# Residue-level determinants of predicted binding to a DUF4406 domain-containing protein

## The loop and helix surface of the target

The most distinctive residue of this site was a small one: a threonine in an exposed loop near the start of the target chain, gripped by several neighbouring residues of the binder. The target was a DUF4406 domain-containing protein from *Selenomonas*, and the binder was a three-dimensional minibinder of 90 residues. All structures and binding effects described here were computed, not measured.

Target sequence: MKRYYISHPFTGNEEANLADAERIRAELKASYPNICFMNPLGMFGDGGTTDYCTALADAMELLSCCEAIILCPGWERSIGCRAEKAYAIHKGIKITYLNEFNAETAKEKNDECGADKR

Starting binder sequence: GLPKIDYDNMSIPELEKAADKAYEKASPEEQKELEEAIKKIKAADDPIDAALATIKELHKKNGGKLSMAISVVMLYKLIKLFKEAAAALQ

Folding the sequences together gives this model.
């Protein structure tokens, strides 16, 4: 089973960011049931027990086991997401972007539930 | 206390300023530990992997917890290495 890493901003709005990342993971899984989508925010976003630097290093350990990274909106302004992208490039891990990924999925399924996708 | 840092809405120059302040406020022992870590990372064949390994070593040495000073400074050094690597690939 393929493993794809979800790179999503966290700090500044932690509860909303965690919920958004989990929503994204669930929607991707519904569309691609044979892919394991990894949400590091559920694993390392423990509200301050683990410092940001250590959490990021642990997240990169997880990313190193993945075949692709999916960069979510807001990644451009996130120290963590930019670092994850750079690490993926360093390790030869495929770079993908959620906006482009969803746009292709939306085209293939532009029917009954289009309103829900907004 | 130090204010909570919003890393995921922060520019690299802002992180650099935070790291400089954190280093200045670090104890002499922490400063020495950071300088030794940075020197080791610079000497490594793969500085990115060395930086990640060094963060794990510092975490273990400090009883499974990084001080704010060590955490912020090491994060900046890691990010700087990634930025340089990404620029070199473009």
């Amino acid at each position: 089973m393929k493993r794809y890493y979800i790179s999503h901003p966290f700090t500044g709005n932690e509860e909303a960011n965690l919920a958004d990342a989990e929503r994204i993971r669930a929607e991707l899984k519904a569309s691609y049931p044979n892919i394991c989508f990894m949400n590091p925010l559920g694993m390392f976003g423990d509200g301050g027990t683990t410092d940001y630097c250590t959490a990021l290093a642990d997240a990169m350990e997880l990313l190193s086991c993945c075949e692709a990274i999916i960069l979510c909106p807001g990644w451009e302004r996130s120290i963590g997401c930019r670092a994850e992208k750079a690490y993926a490039i360093h390790k030869g891990i495929k770079i993908t972007y959620l906006n482009e990924f969803n746009a292709e999925t939306a085209k293939e399924k532009n029917d009954e539930c289009g309103a829900d996708k907004r | 206390g130090l204010p909570k840092i919003d890393y995921d809405n922060m520019s690299i120059p802002e992180l650099e300023k935070a790291a400089d302040k954190a280093y200045e406020k670090a104890s002499p022992e922490e400063q020495k530990e950071l300088e030794e870590a940075i020197k080791k990372i610079k000497a490594a064949d793969d500085p990115i992997d060395a930086a990640l390994a060094t963060i794990k070593e510092l975490h273990k040495k400090n009883g499974g917890k990084l001080s704010m000073a060590i955490s912020v400074v090491m994060l900046y050094k890691l990010i700087k290495l990634f930025k340089e690597a990404a620029a070199a690939l473009q």

The threonine was Thr11 of the target. In the starting model, binder residues Asp6, Tyr7 and Asp8, all in a loop, hydrogen-bonded to it. Helix 3 of the binder ran over target residues Ala57, Met60 and Tyr87, with charged residues at its edges. Helix 4 crossed from target Asp51 to the surface around Ala83 and Ile89. Each variant below was built on the best design so far and compared with it.

## Helix 4 and the N-terminal loop

The first variant combined S71E and A86E, both on helix 4. Its predicted binding was stronger, so both mutations were carried forward. Ser71 had hydrogen-bonded to target Asp51. Glu71 sat near that same acid, an unfavourable pairing of like charges, but its side chain hydrogen-bonded to the backbone of target Tyr52. Glu86 touched target Ala86 and Ile89 only lightly, where alanine had made no steady contact. The longer reach of Glu71 may have offset the repulsion, though the two mutations were not separated.

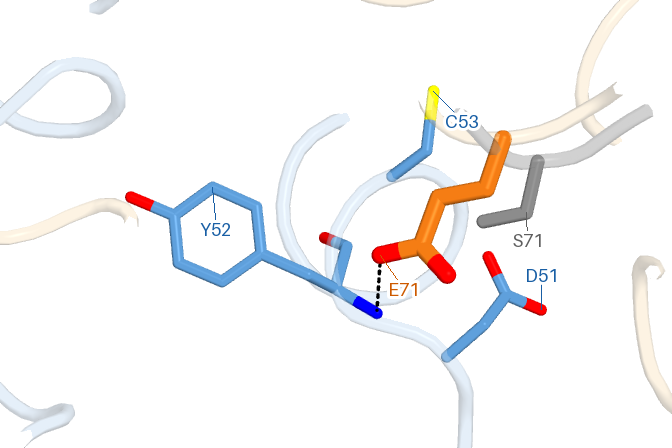
Close-up of S71E, with the old side chain in gray, the new one in orange and target residues Asp51, Tyr52 and Cys53 in blue. Each close-up shows one of several predicted models, with close polar atoms joined by dashes; only those that persist from model to model count as bonds in the text.

The next variant carried K21E on helix 1, Q31K on helix 2 and F82S on helix 4. It was predicted to be very harmful, and the best design so far was kept. Positions 21 and 31 had no steady target contact before or after. Phe82 had packed against target Met60, Ala83, Ala86 and Tyr87, whereas Ser82 only grazed the two alanines. Backbone hydrogen bonds from binder Asn9 and Met10 to target Arg77 also disappeared, which suggests a shift of the whole binder. The variant could not show which mutation was responsible.

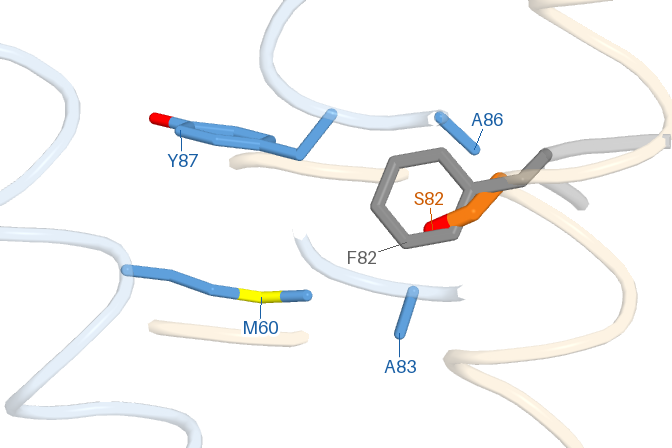
Close-up of F82S beside target residues Met60, Ala83, Ala86 and Tyr87.

Y7Q in the N-terminal loop, I12L on helix 1 and L75F on helix 4 were then tried together. The variant was expected to reduce affinity sharply and was set aside. Tyr7 had packed on target Tyr52 and hydrogen-bonded through its backbone to Thr11 and Ile79 of the target; Gln7 met all three only loosely. Leu12 lost the contact with target Arg82, and Phe75 kept Tyr52 but lost target Ile79. Glutamine has no aromatic ring to lay against Tyr52, a likely part of the loss.

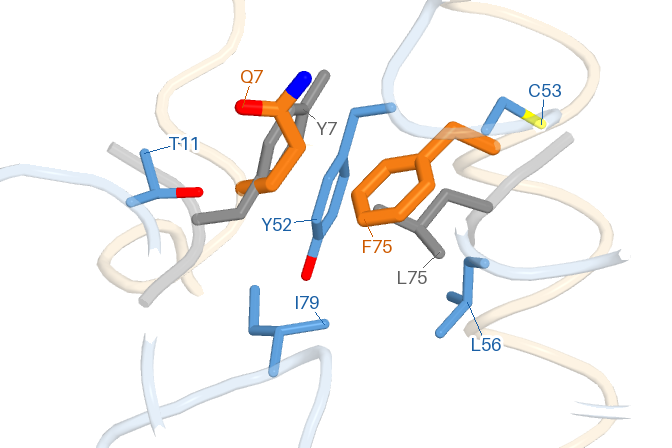
Close-up of Y7Q and L75F near target residues Thr11, Tyr52, Cys53, Leu56 and Ile79.

Another variant brought F82S back, now with K83M and L89A, all on helix 4. Predicted binding was stronger, and the three mutations joined the best design so far. Ser82 retained only target Ala83 from the old phenylalanine contacts. Met83 packed on target Arg82, which Lys83 had not steadily touched, and Ala89 stayed in light contact with target Ile89. Methionine's flexible, nonpolar chain probably suited the long side chain of Arg82. Since F82S was present here, it could not by itself explain the earlier drop.

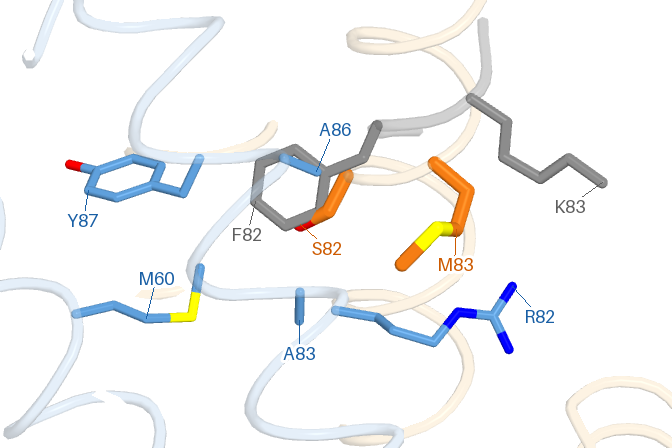
Close-up of F82S and K83M, with target residues Met60, Arg82, Ala83, Ala86 and Tyr87.

The following variant held D8Q in the N-terminal loop, L66D in the loop before helix 4, and E71D on helix 4. It was predicted to be very harmful and was not kept. Asp8 had been a hub: its side chain hydrogen-bonded to the backbone of target Phe10, Thr11 and Gly80 and to the side chains of Thr11, Tyr52 and Ser78. Leu66 had packed on target Asp51 and Cys53. For the variant, the modelling gave no reliable placement, so new contacts could not be read. L66D brought another acid towards Asp51, and repulsion there may have contributed.

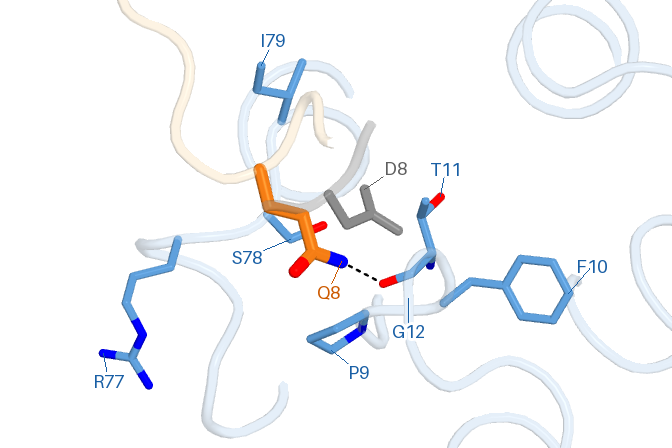
Close-up of D8Q around target residues Pro9, Phe10, Thr11, Gly12, Arg77, Ser78 and Ile79.

## Helix 1, helix 3 and the loop before helix 4

I12V on helix 1, I55L on helix 3 and L66N in the loop came together in the next variant. Its predicted binding was much weaker, and the best design so far stood. Val12 touched target Ile79 and Arg82 as lightly as isoleucine had. Leu55 kept target Cys53 but lost Ala57. Asn66 gained a hydrogen bond to Asp51 while giving up its packing on Cys53. Trading a nonpolar contact for a polar one may have cost more than it returned, but the three changes were not separated.

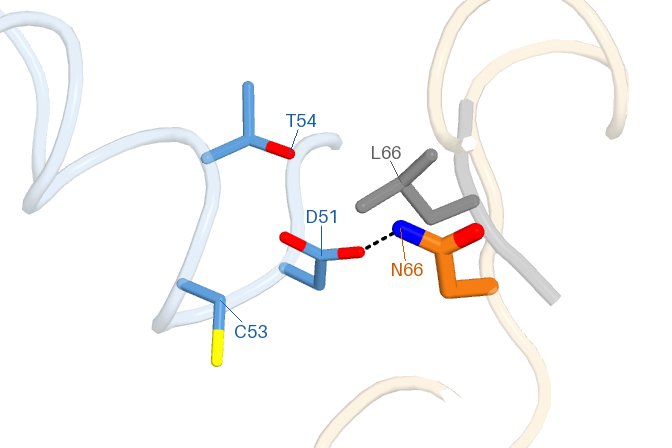
Close-up of L66N beside target residues Asp51, Cys53 and Thr54.

K4I, in the N-terminal loop, was paired with L15K on helix 1. This pair was expected to reduce affinity by a large margin and was dropped. Lys4 had only brushed target Glu14; Ile4 packed on target Tyr52. Lys15 still packed on target Ile79, as leucine had. Meanwhile, Asp6 and Tyr7 lost their hydrogen bonds to Thr11. The new contact at Tyr52 seems to have come at the expense of the threonine loop.

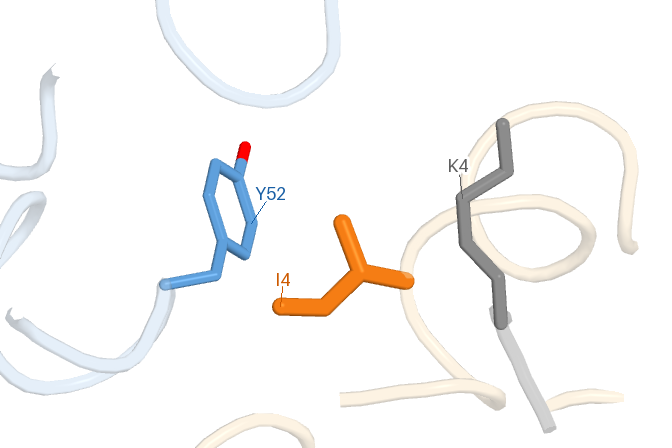
Close-up of K4I at target residue Tyr52, with the old binder laid onto the new pose.

The next variant joined L66F, in the loop before helix 4, to Q90R at the C-terminal end. It was predicted to be very harmful, and neither mutation was retained. Phe66 packed on target Asp51 and Cys53 just as leucine had, so the contacts at this position do not explain the result. Arg90 lost a light touch on target Ile89. Elsewhere, the salt bridge between binder Glu86 and target Lys85 was gone, a plausible but unproven contributor.

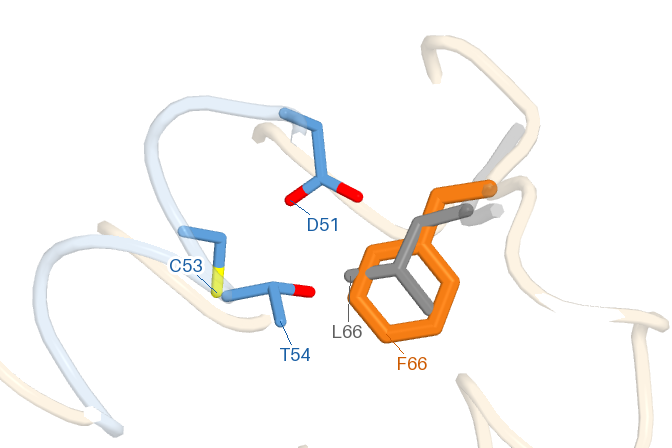
Close-up of L66F with target residues Asp51, Cys53 and Thr54.

H59Q, on helix 3, was tested alone. Predicted binding was far weaker, and His59 stayed. The histidine had packed on target Thr54, while the glutamine made only slight contact with it. Losing the flat aromatic ring is a likely reason, although so modest a change in contact does not fully account for so large a drop.

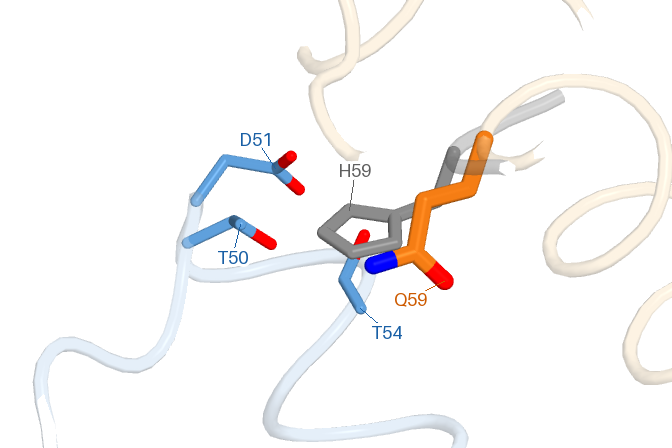
Close-up of H59Q near target residues Thr50, Asp51 and Thr54.

## The end of helix 4 and the acidic loop positions

One variant combined L2K near the N-terminus with I79L and M83E on helix 4. It was expected to reduce affinity greatly and was rejected. Position 2 had no steady contact in either form. Leu79 kept target Ile79 and added Ala83, and Glu83 formed a salt bridge with target Arg82. These local gains do not explain the poor outcome. Contacts were lost elsewhere, including those of binder Asp46 with target His90 and of Leu75 with target Cys53, but their cause was unclear.

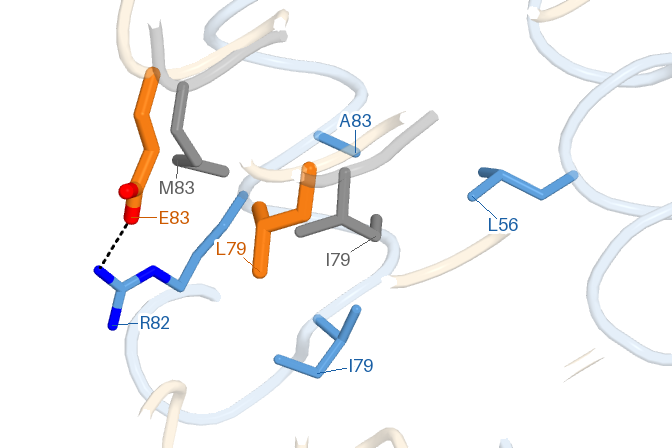
Close-up of I79L and M83E around target residues Leu56, Ile79, Arg82 and Ala83.

E71T, S82R and E86A, all on helix 4, formed the next variant. It was predicted to be very harmful, leaving the best design so far as it was. Glu71 had reached the backbone of target Tyr52, Ser82 had packed on target Ala83, and Glu86 had paired with target Lys85. No trustworthy pose emerged for the variant, so its contacts are unknown. Removing the acid opposite Lys85 while adding a positive charge nearby probably made the electrostatics less favourable.

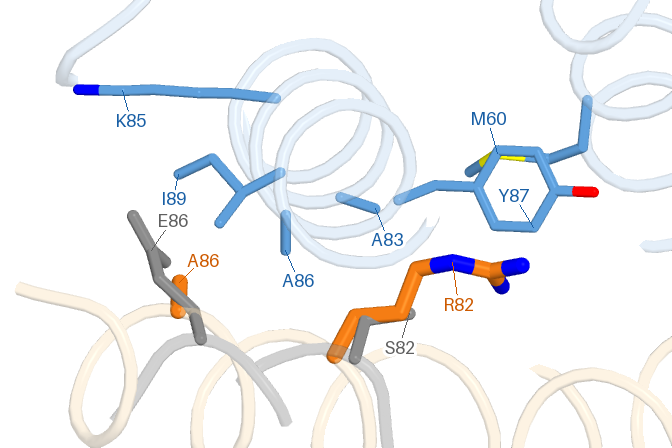
Close-up of S82R and E86A, with target residues Met60, Ala83, Lys85, Ala86, Tyr87 and Ile89.

D46N, in the loop before helix 3, was then combined with Q90N at the C-terminal end. Predicted binding was much weaker, and both were discarded. Asp46 had hydrogen-bonded to and packed on target His90; Asn46 made no steady contact. Asn90 likewise lost the faint contact with target Ile89. Asparagine lacks the negative charge that suits a site beside His90 and Lys91, which may be part of the reason.

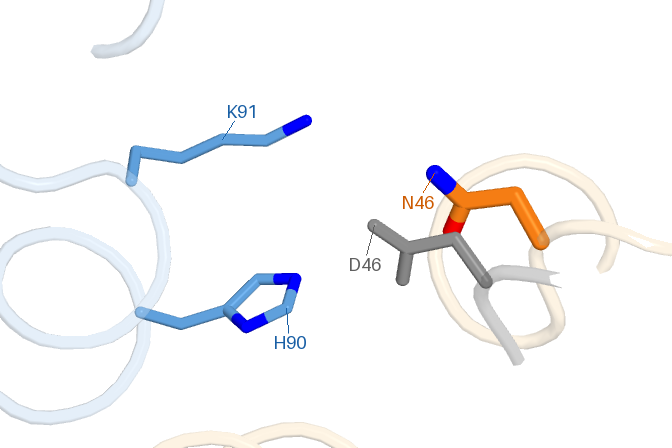
Close-up of D46N beside target residues His90 and Lys91.

D8N was made alone in the N-terminal loop. It was predicted to be harmful, though not drastically so, and Asp8 was kept. Asn8 packed on target Thr11 but lost all the hydrogen bonds that aspartate had made, and neighbouring Asp6 and Tyr7 lost theirs to Thr11. Asparagine is close to aspartate in size, so the missing negative charge is the likeliest reason.

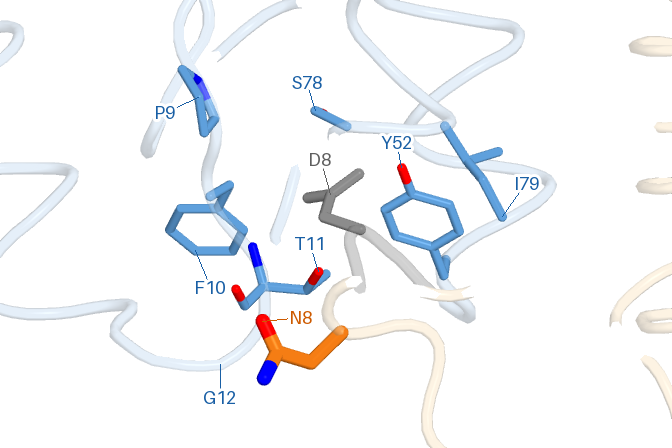
Close-up of D8N among target residues Pro9, Phe10, Thr11, Gly12, Tyr52, Ser78 and Ile79.

Position 8 changed again in a variant with D8I, I48Q on helix 3 and I79F on helix 4. It was expected to reduce affinity severely, and nothing was carried forward. Ile8 packed on target Thr11 and Tyr52 but could not replace the side-chain hydrogen bonds of aspartate. Gln48 kept Tyr87 and His90 of the target and added a hydrogen bond to His90, while Phe79 spread over target Leu56, Ile79, Gly80 and Ala83. The loss of polar contacts at position 8 is a likely contributor, despite these gains.

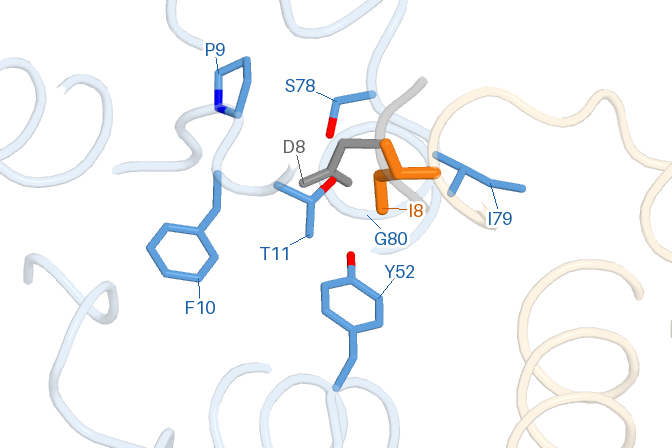
Close-up of D8I with target residues Pro9, Phe10, Thr11, Tyr52, Ser78, Ile79 and Gly80.

## Helix 3 and its surroundings

L52I, on helix 3, was a single mutation. It was predicted to be helpful and became part of the best design so far. Both side chains packed on target Ala57, Met60 and Tyr87, so the contacts do not reveal the reason. Isoleucine branches closer to the backbone, and this different shape may have filled the same nonpolar surface better.

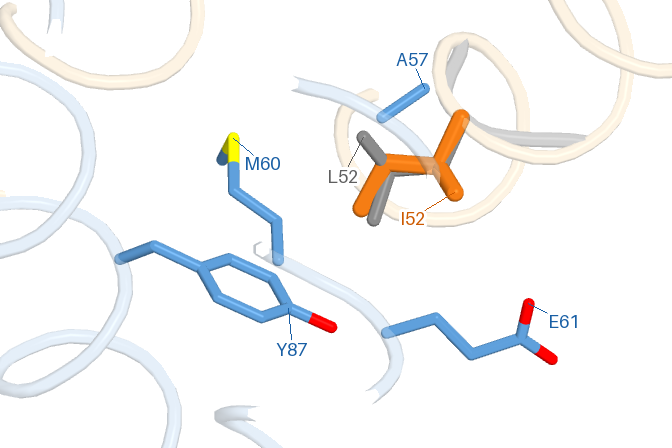
Close-up of L52I against target residues Ala57, Met60, Glu61 and Tyr87.

N9Y, in the N-terminal loop, was also tested alone. It was predicted to be harmless, with essentially no change, and Asn9 was retained. The asparagine had lightly touched target Thr11, Gly12 and Arg77; Tyr9 packed on Arg77. At the same time, Asp6 lost its hydrogen bond to the backbone of Gly12. The added aromatic contact and the lost polar one may have roughly cancelled.

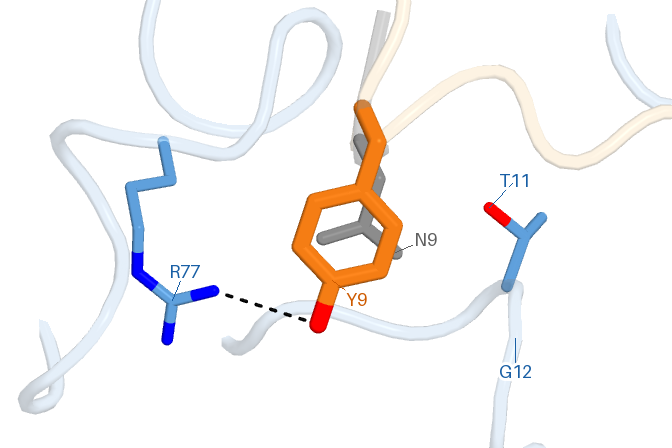
Close-up of N9Y near target residues Thr11, Gly12 and Arg77.

The next variant introduced two phenylalanines, L15F on helix 1 and I48F on helix 3. Predicted binding was far weaker, and the smaller side chains stayed. Phe15 packed on target Ile79 more firmly than leucine had. Phe48 kept target Tyr87 and His90 and added Met60 and Ala86. Yet Asp8 lost its packing on target Tyr52, and Met83 its contact with target Arg82. The extra bulk may have displaced the binder elsewhere, but the pair leaves the source open.

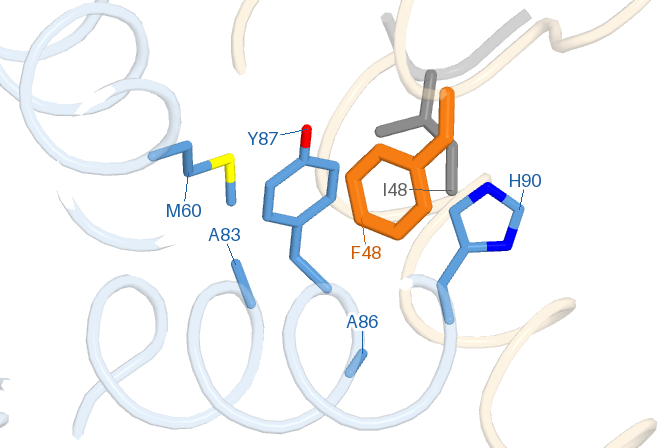
Close-up of I48F with target residues Met60, Ala83, Ala86, Tyr87 and His90.

D6E in the N-terminal loop was grouped with L75M and L78V on helix 4. The variant was predicted to be harmful, and all three were left out. Asp6 had hydrogen-bonded to target Thr11 and to the backbone of Gly12; Glu6 merely packed on Gly12. Met75 added target Leu56 to its contacts, whereas Val78 lost that residue and kept Met60. Glutamate carries the same charge but is longer, so a poorer fit in the loop is one possible reason.

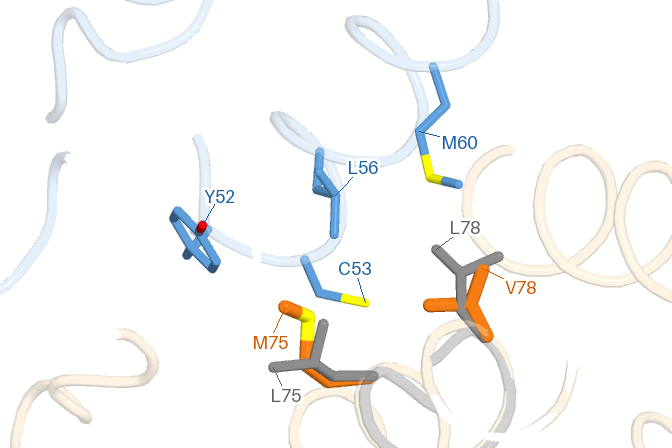
Close-up of L75M and L78V around target residues Tyr52, Cys53, Leu56 and Met60.

K56F, on helix 3, was made alone. Predicted binding was weaker, and Lys56 was kept. The lysine had formed salt bridges with target Asp58 and Glu61. Phe56 packed on both and on Ala57, but a neutral ring cannot balance two acids, which probably explains the loss.

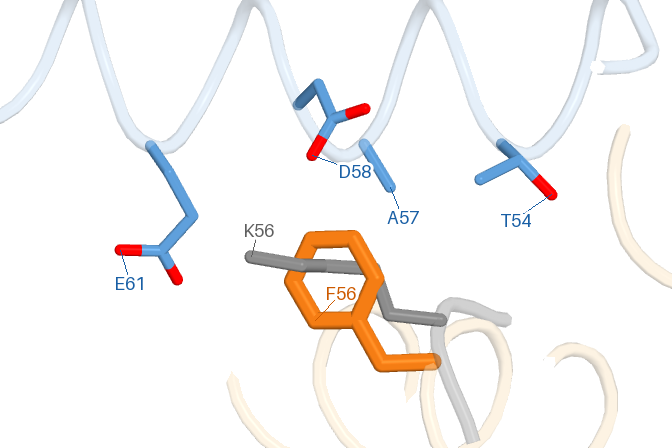
Close-up of K56F beside target residues Thr54, Ala57, Asp58 and Glu61.

The best design overall was therefore the one reached with L52I, which also carried S71E, A86E, F82S, K83M and L89A. Its predicted binding was far stronger than that of the starting design.

Final binder sequence: GLPKIDYDNMSIPELEKAADKAYEKASPEEQKELEEAIKKIKAADDPIDAAIATIKELHKKNGGKLSMAIEVVMLYKLIKLSMEAEAAAQ

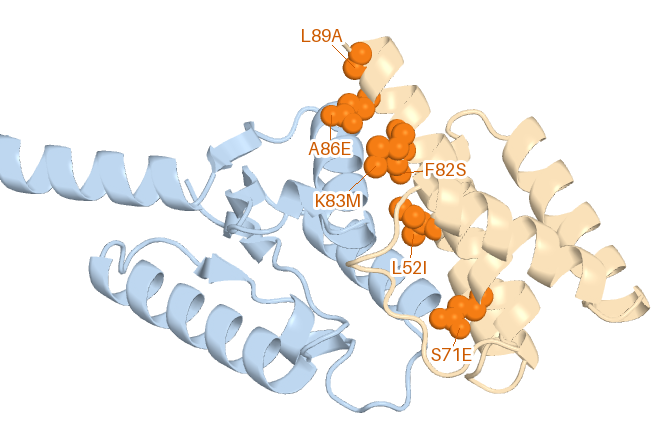
The whole final complex, with the target in pale blue, the binder in pale orange and the side chains that differ from the start as orange spheres.

## What this target wants from a binder

The predictions favored an acidic N-terminal loop around target Thr11. Aspartate at position 8 had the clearest support: asparagine alone weakened predicted binding, and variants with glutamine or isoleucine also fared badly. Aspartate at 6 and tyrosine at 7 looked worth keeping, though their replacements were tested only in company.

On helix 3, the predictions favored isoleucine at 52 over leucine, histidine at 59 over glutamine, and lysine at 56 facing Asp58 and Glu61. A nonpolar residue of moderate size at 48 and aspartate at 46, near His90, were more tentative preferences.

Leucine at 66 outlasted acidic, polar and aromatic replacements, always in combined variants. On helix 4, glutamate at 71 and 86, serine at 82 and methionine at 83 belonged to the favored design, but their separate contributions remain unknown.

The changes to avoid, on these predictions, were losing the charge at Asp8, replacing Lys56 with a neutral ring, and trading His59 for glutamine. More contact was not a reliable guide either: several variants gained packing or a salt bridge and were still predicted to bind less well.